A tryptophan is the bulkiest landmark on the site studied here, a largely helical surface of a CZB domain-containing protein from Burkholderiales. The design to be bound against it is a 78-residue minibinder. All structures and binding effects are computed, and only experiment could confirm them.

Target sequence: MAAHENWKIRLSTFLAGKSSEYLRPEIICFDNRCDLGKWLHGSAQEQLGKYSSFQQLVAEHKSFHYHASNVVSLTQSGKKEEAQKLLLNGFQQSSERVIKLLNELS

Starting binder: MPPERELIMEIKLDHLDEMEAIYDQIYNIVERVLEEFGDELSEEERRAYRRMLKLLRRFRRFVKRIRRRFRRRRRRRR

In silico complex, binder last:
Amino acid sequence: MAAHENWKIRLSTFLAGKSSEYLRPEIICFDNRCDLGKWLHGSAQEQLGKYSSFQQLVAEHKSFHYHASNVVSLTQSGKKEEAQKLLLNGFQQSSERVIKLLNELS
Amino acid sequence: MPPERELIMEIKLDHLDEMEAIYDQIYNIVERVLEEFGDELSEEERRAYRRMLKLLRRFRRFVKRIRRRFRRRRRRRR
């Protein structure tokens, strides 16, 4: 009965029914599409943009989105070992760098 | 409190909110793979996804702790 069904296709269809843009890897990769990213590139940039710690935070926010996008893409492609390694190493390290910068931002 | 300090604190809290939301989103994707398609996965694949869920829960809890710490600092009572 369920010929040609692929769990990846069914999962993608289910997620599309949720209408969530930030669940797509290509949308997650762009840091300026989330509410925080819009704020960082807008009014926060105007007030804080000259401080190097803020510039570093914007860069690490972008890196965090990049790693998150990759984890999602690998998971949806069924590449579970690569996704797990990225989660433990690149993504976790990026998360820790963001938190460190948040603590250092006065 | 100077306006710049309030803006910085809001940025910190908003970052932690975003990080938690992204961890939740990844968690939900992985959970849905197991829930909807677990029968089509090998035992090794299911084990890998379950480990990812465990890690995502740990990261989410860590972010929540940091957020509570920042909220206490914002009140400035020591």

That tryptophan is the target's Trp39. Mutated residues always belong to the binder, and the residues they contact belong to the target. Each mutant is compared with the parent sequence, the best design so far. The first parent has no reliably predicted binding position.

## Mutant 1

Problem. Consider Ile22 to Tyr with Arg51 to Gln, neither site having established contacts. Does the pair raise, lower or preserve predicted binding?

Solution. Lowers it. The mutant's placement is also uncertain, so contacts offer no explanation.

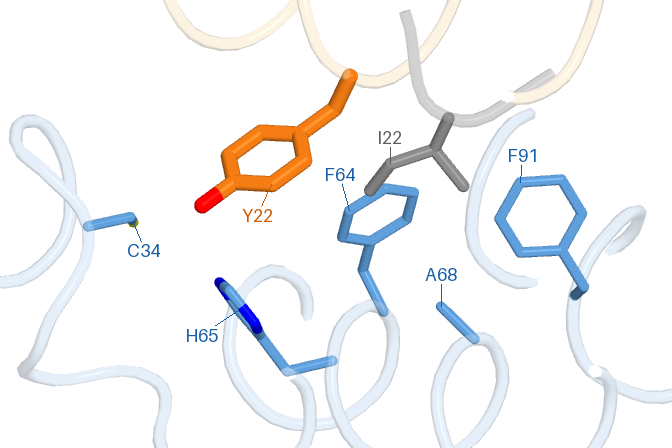
Ile22 to Tyr near target Phe64, His65 and Phe91, with the old side chain gray, the new orange and target residues blue. In every panel, a dashed line is a polar contact in that particular model; the discussion ignores those that don't recur across predictions.

## Mutant 2

Problem. State whether Leu16 to Arg, Ile26 to Arg and Phe70 to Ile, all without known partners, are jointly favourable or unfavourable.

Solution. Unfavourable, as modelled. Two hydrophobic side chains become charged, but without a dependable complex the cause stays open.

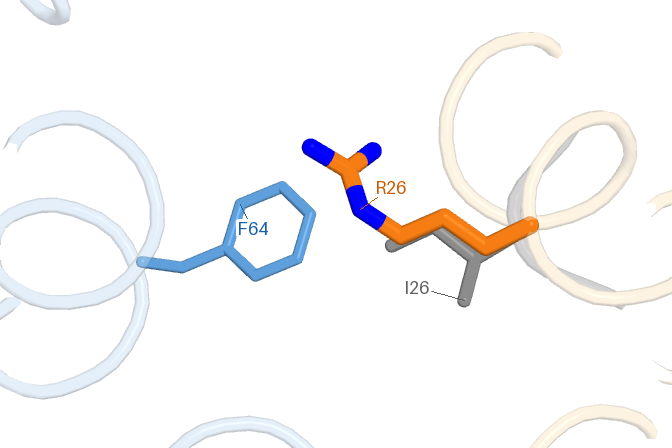
Ile26 to Arg near target Phe64, with the old binder overlaid on the new pose.

## Mutant 3

Problem. How would you describe the impact of Tyr49 to Leu, in the still unplaced second helix?

Solution. Negative, the prediction suggests. Docking remains too uncertain to say why.

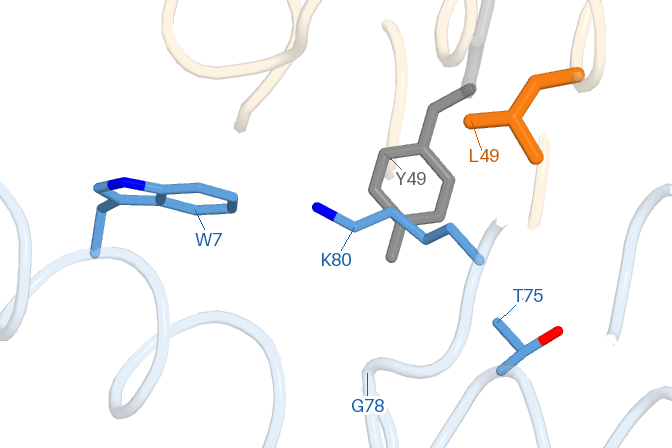
Tyr49 to Leu near target Trp7, Thr75 and Lys80.

## Mutant 4

Problem. Consider Asp24 to Leu with Leu55 to Val, again without established contacts. What happens to predicted binding?

Solution. It rises, and this becomes the parent sequence. The binder now has a credible position, with Val55 against target Leu87 and Leu88, a natural hydrophobic match. Leu24 has no lasting partner but may help the helix form. Either mutation could be responsible.

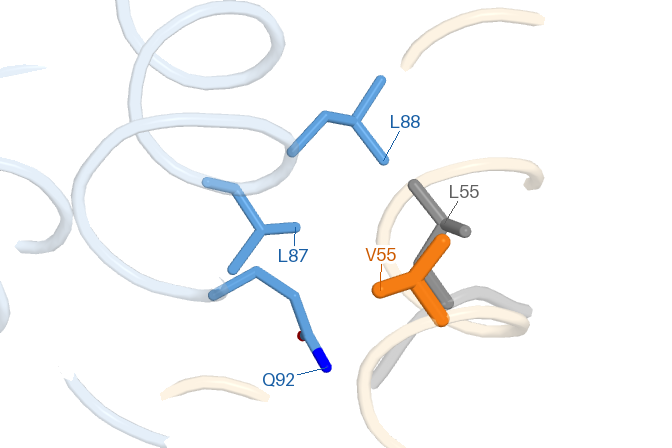
Leu55 to Val beside target Leu87, Leu88 and Gln92.

## Mutant 5

Problem. Loop residue Leu41 rests on target Trp7, and Ala48 grazes Gln84. Are Leu41 to His and Ala48 to Asn favourable together?

Solution. Strongly unfavourable in the model, which can no longer place the binder. Histidine may cover Trp7 poorly, or asparagine may weaken the helix.

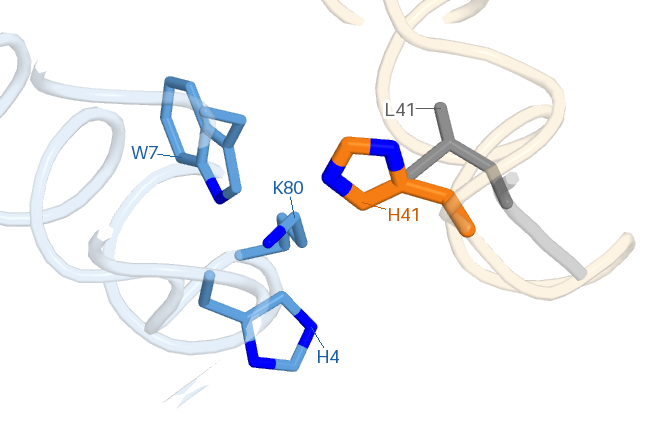
Leu41 to His near target His4, Trp7 and Lys80.

## Mutant 6

Problem. Glu10 lies against target Trp39, Ala48 grazes Gln84, and Phe70 meets Leu102. Describe the impact of Glu10 to Ser, Ala48 to Arg and Phe70 to Leu.

Solution. Negligible, by prediction, so the parent stays. Arg48 forms a salt bridge with Glu81 but sits near the like-charged Lys80. Ser10 leaves Trp39, and Leu70 only brushes Asn103. Gains and losses may cancel.

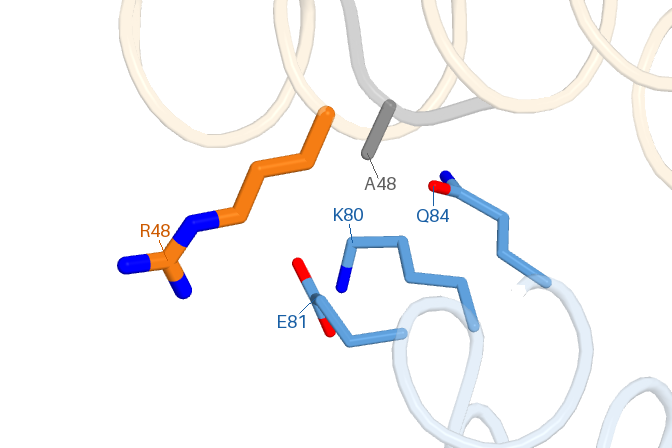
Ala48 to Arg beside target Lys80, Glu81 and Gln84.

## Mutant 7

Problem. Glu18 hydrogen-bonds to target His61 and His65, Phe37 covers Arg10 and Leu11, and Tyr49 leans on Lys80. Do Glu18 to Lys, Phe37 to Tyr and Tyr49 to Phe raise, lower or preserve predicted binding?

Solution. They lower it sharply, leaving no reliable complex. Lysine cannot accept hydrogen bonds from the histidines, a plausible cause, though it is not tested alone.

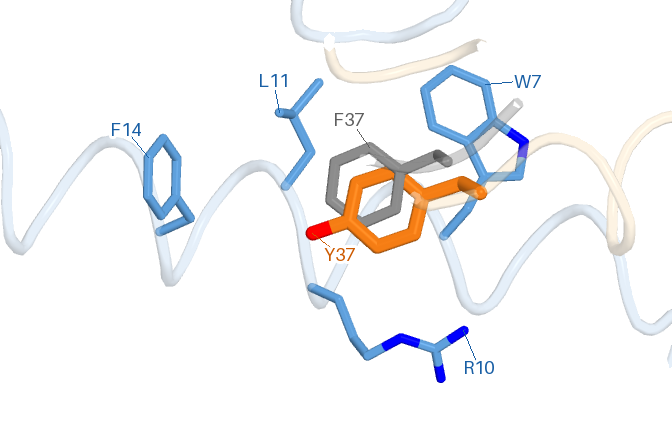
Phe37 to Tyr near target Trp7, Arg10, Leu11 and Phe14.

## Mutant 8

Problem. At the same three sites, with the same partners, are Glu18 to Gln, Phe37 to Glu and Tyr49 to Phe favourable or unfavourable?

Solution. Very unfavourable, as computed, and the placement again dissolves. Both mutants remove the charged acceptor at 18, make position 37 more polar and delete the hydroxyl at 49. Any of these could matter.

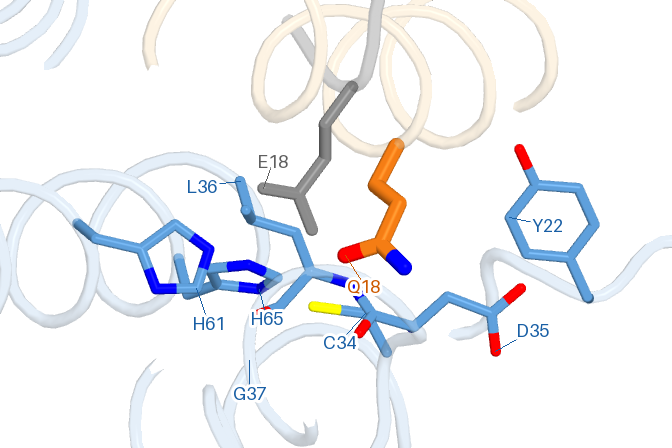
Glu18 to Gln near target Leu36, His61 and His65, overlaid on the earlier design's pose.

## Mutant 9

Problem. Val55 and Leu56 both contact target Leu87, while Phe59 meets Gln92 and Ser95. Describe the impact of Val55 to Gln, Leu56 to Phe and Phe59 to Trp.

Solution. Heavily negative in the prediction, with no trustworthy docking. One polar group and two larger side chains probably disrupt a snug hydrophobic patch.

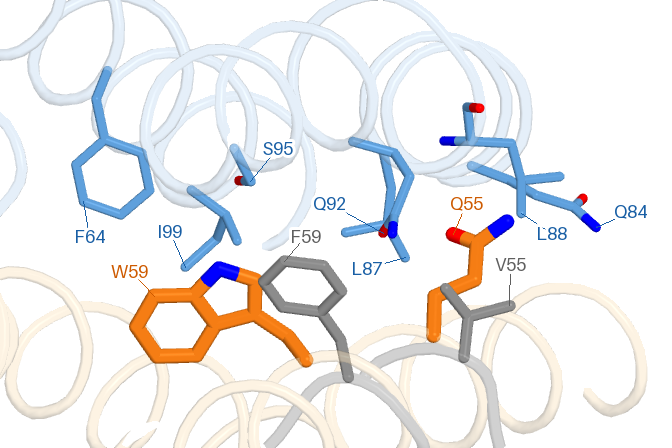
Phe59 to Trp and Val55 to Gln near target Leu87, Leu88 and Gln92, overlaid on the earlier design's pose.

## Mutant 10

Problem. Consider Ala48 to Ile, where alanine just reaches target Gln84. Does it raise, lower or preserve predicted binding?

Solution. Raises it greatly, giving a new parent sequence. Ile48 nestles against Lys80, Glu81 and Gln84, and binder Glu4 and Ile8 gain contact with target Leu48. These three polar neighbours have nonpolar stems, which isoleucine probably covers without the charge conflict arginine brings.

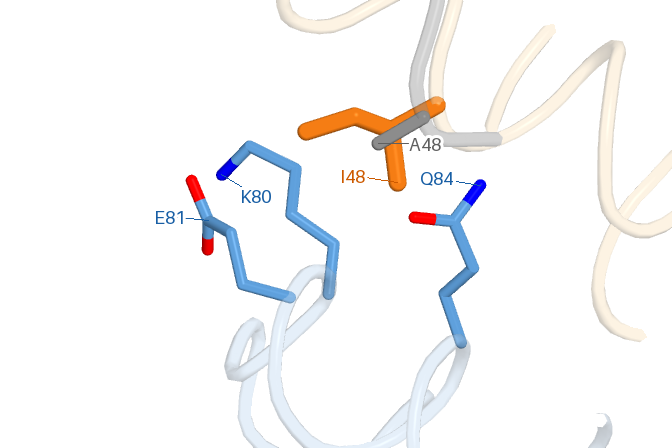
Ala48 to Ile beside target Lys80, Glu81 and Gln84.

## Mutant 11

Problem. Ile8 touches target Leu48, Leu105 and Ser106, Glu10 touches Trp39, and Tyr49 touches Lys80. Are Ile8 to Leu, Glu10 to Asp and Tyr49 to Met favourable?

Solution. Markedly unfavourable, as modelled. Leu8 trades Leu48 and Ser106 for Trp39, the shorter Asp10 loses Trp39, and Met49 keeps Lys80. Binder Glu4 also leaves Leu48, suggesting that the start of the first helix fits less well.

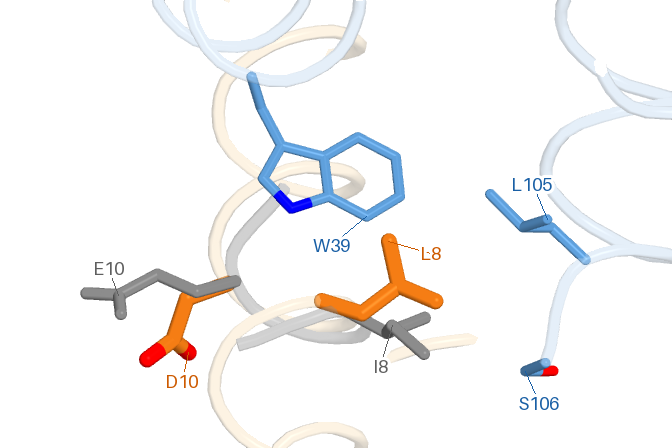
Ile8 to Leu and Glu10 to Asp near target Trp39, Leu105 and Ser106, with the old binder overlaid on the new pose.

## Mutant 12

Problem. Leu7 spans target Trp39, Gln47 and Leu48, while Arg51 skims Gln84. Describe the impact of Leu7 to Ile with Arg51 to Asn.

Solution. Negative, the model indicates. Ile7 retains only Trp39, and Asn51 remains peripheral. Branching nearer the backbone may cost position 7 its reach.

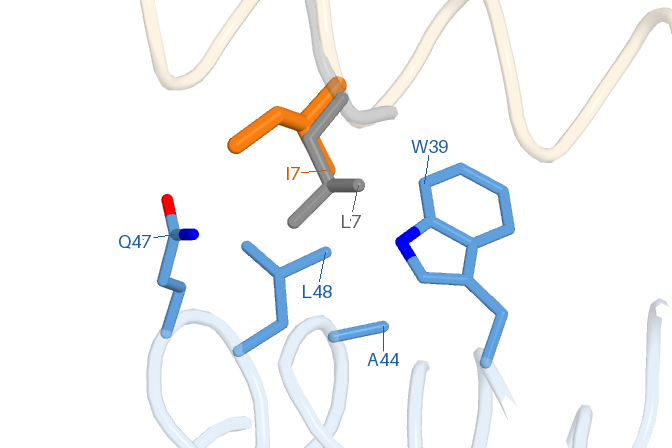
Leu7 to Ile beside target Trp39, Gln47 and Leu48.

## Mutant 13

Problem. Consider His15 to Phe, among target Leu36, Leu40, Leu57 and Leu102. What happens to predicted binding?

Solution. It is preserved, and the parent stays. Phe15 loses Leu40 but adds His61 and Val98. This leucine-lined pocket apparently accepts either ring without rewarding the more hydrophobic one.

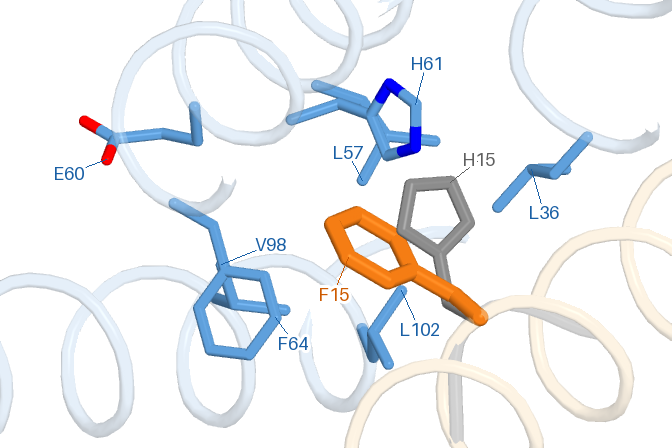
His15 to Phe among target Leu36, Leu57, His61 and Leu102.

## Mutant 14

Problem. Leu16 sits against target Leu102. State whether Leu16 to Val is favourable or unfavourable.

Solution. Neither; it looks neutral in the model and is not kept. Val16 makes only light contact with Ile99 and Leu102, so a smaller hydrophobic group seems sufficient.

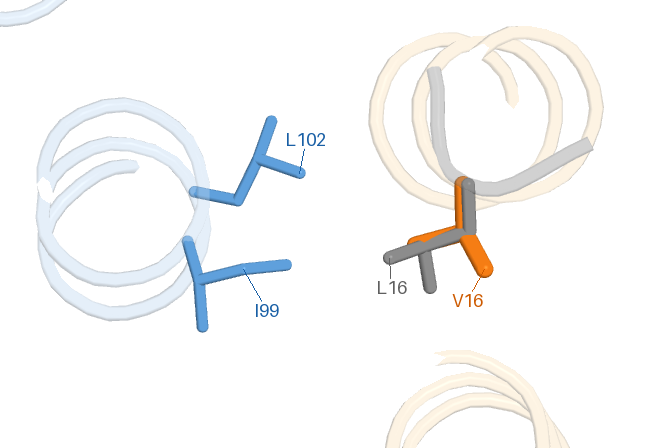
Leu16 to Val beside target Ile99 and Leu102.

## Mutant 15

Problem. Lys12 lies along target Leu102 and Leu105 and hydrogen-bonds to their backbone. How would you describe the impact of Lys12 to Arg?

Solution. Severely negative, by prediction. Arg12 keeps those bonds and adds one to Ser106, but stops lying against Leu105, while binder Glu18 loses some contact with His65. The broader arginine tip may fit this helix end poorly, though the contacts hardly explain so large a drop.

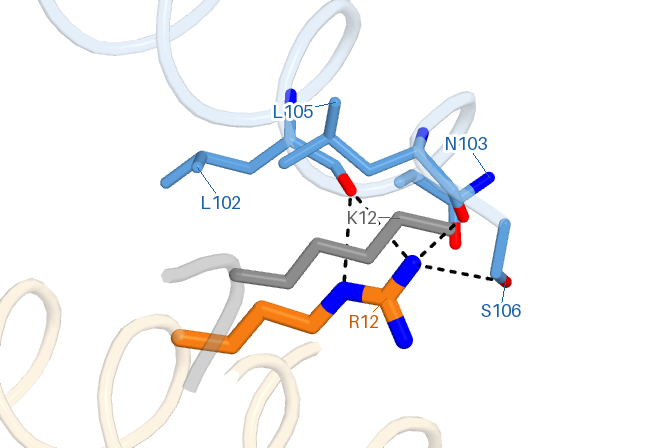
Lys12 to Arg beside target Leu102, Leu105 and Ser106.

## Mutant 16

Problem. Consider His15 to Met, in the pocket of target Leu36, Leu40, Leu57 and Leu102. Does it raise, lower or preserve predicted binding?

Solution. Preserves it, leaving the parent in place. Met15 finds the same partners as phenylalanine, which suggests that no ring is required.

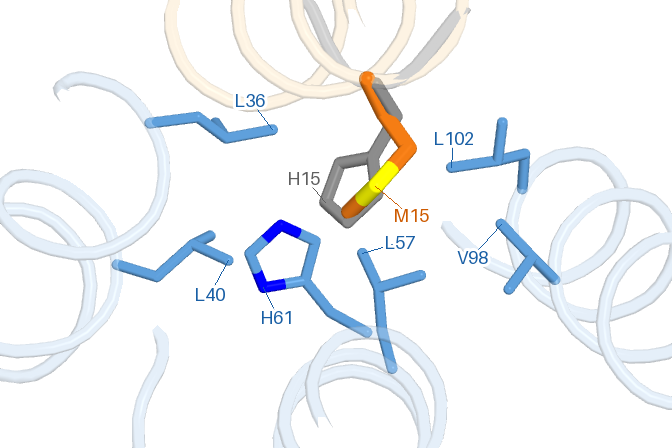
His15 to Met among target Leu36, Leu57, Val98 and Leu102.

## Mutant 17

Problem. Leu16 contacts target Leu102, and Arg51 skims Gln84. Are Leu16 to Gly and Arg51 to Gln favourable together?

Solution. Highly unfavourable, as computed. Gly16 has no stable partner, Gln51 still skims Gln84, and the binder shifts, pulling its Leu7 and Ile8 off target Leu48. Glycine may loosen the helix, although every mutant that alters Arg51 also fares worse.

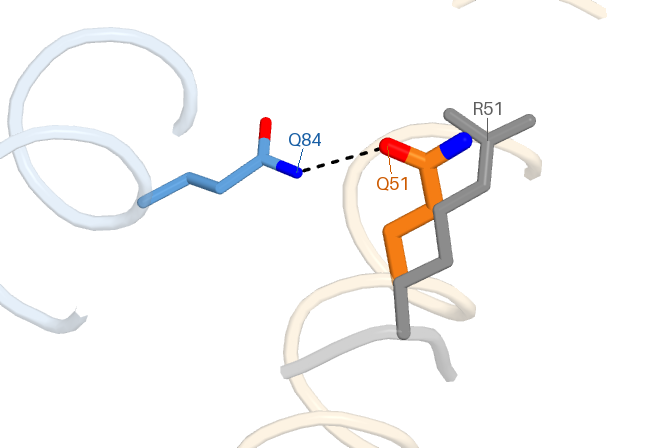
Arg51 to Gln beside target Gln84.

## Mutant 18

Problem. Ile11 rests on target Trp39, and Gln25 on target Tyr22. Describe the impact of Ile11 to Phe with Gln25 to Tyr.

Solution. Negative in the prediction. Phe11 adds Leu36, and Tyr25 moves to Leu23, Ile28 and Val72, but binder Glu10 and Asp14 lose Trp39. The extra bulk may displace neighbouring side chains.

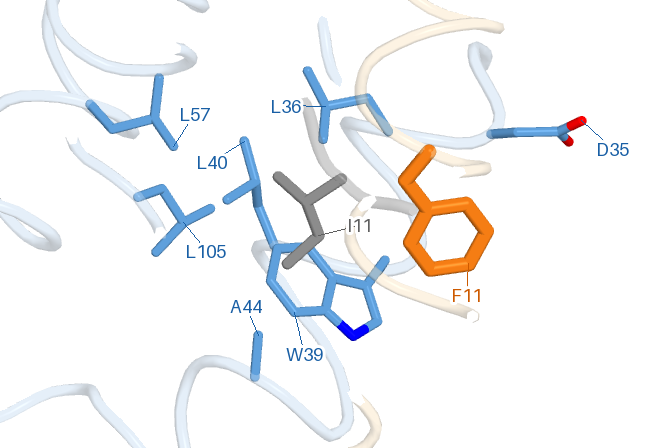
Ile11 to Phe near target Leu36, Trp39 and Leu40.

## Mutant 19

Problem. Met1 has no steady partner, Asp14 touches target Trp39, and His15 occupies the leucine pocket. Do Met1 to Ser, Asp14 to Ala and His15 to Val raise, lower or preserve predicted binding?

Solution. They raise it, and the mutant is kept. Ser1 stays free, Ala14 brushes Leu36 and Trp39, and Val15 meets Leu36 and Leu102. Binder Glu4 gains a salt bridge to Lys50, and Glu18 lies closer against His61. Smaller nonpolar side chains may let the helix settle, but no mutation earns the credit alone.

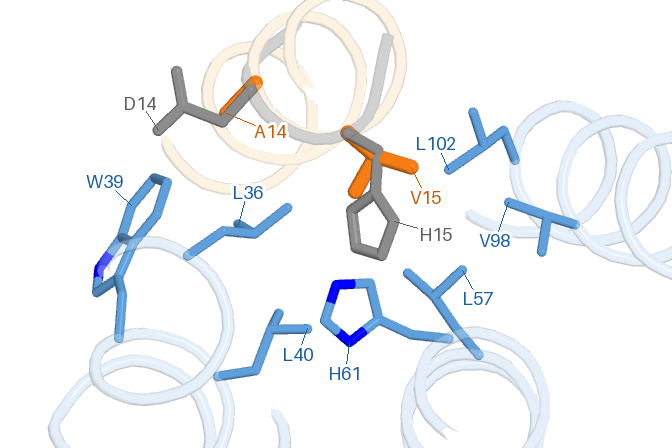
His15 to Val and Asp14 to Ala near target Leu36, Trp39 and Leu102.

## What the target wants

Mutant 19 is the best design, with a well-defined modelled interface and far better predicted binding than the start. It carries Met1 to Ser, Asp14 to Ala, His15 to Val, Asp24 to Leu, Ala48 to Ile and Leu55 to Val.

Final binder: SPPERELIMEIKLAVLDEMEAIYLQIYNIVERVLEEFGDELSEEERRIYRRMLKVLRRFRRFVKRIRRRFRRRRRRRR

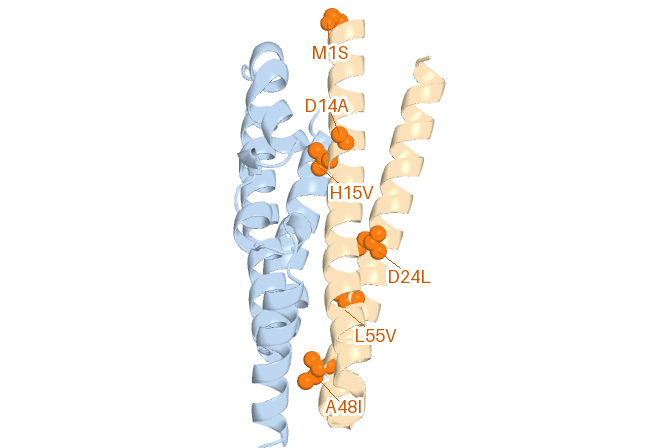
The final complex, with the target pale blue, the binder pale orange and side chains that differ from the start as orange spheres.

On the binder's first helix, the predictions favour aliphatic Leu7, Ile8 and Ile11 around target Trp39 and Leu48, small nonpolar residues at 14 and 15, and leucine or valine at 16. They favour keeping Lys12 at the backbone of target Leu102 and Leu105, and Glu18 at target His61 and His65. Binder Met19, Ile22, Tyr23 and Ile26 cover the patch around target Phe64 and Phe91, while binder Phe37 and Leu41 cover target Leu11 and Trp7.

On the second helix, they favour Ile48 against the stems of target Lys80, Glu81 and Gln84, Tyr49 beside Lys80, and hydrophobic Val55, Leu56 and Phe59 around target Leu87.

The predictions argue against arginine at 12. Less certainly, since these mutations come in groups, they discourage glycine at 16, replacing Glu18 or Arg51, extra bulk at 11, 56 or 59, and more polar side chains at 37, 41 or 55.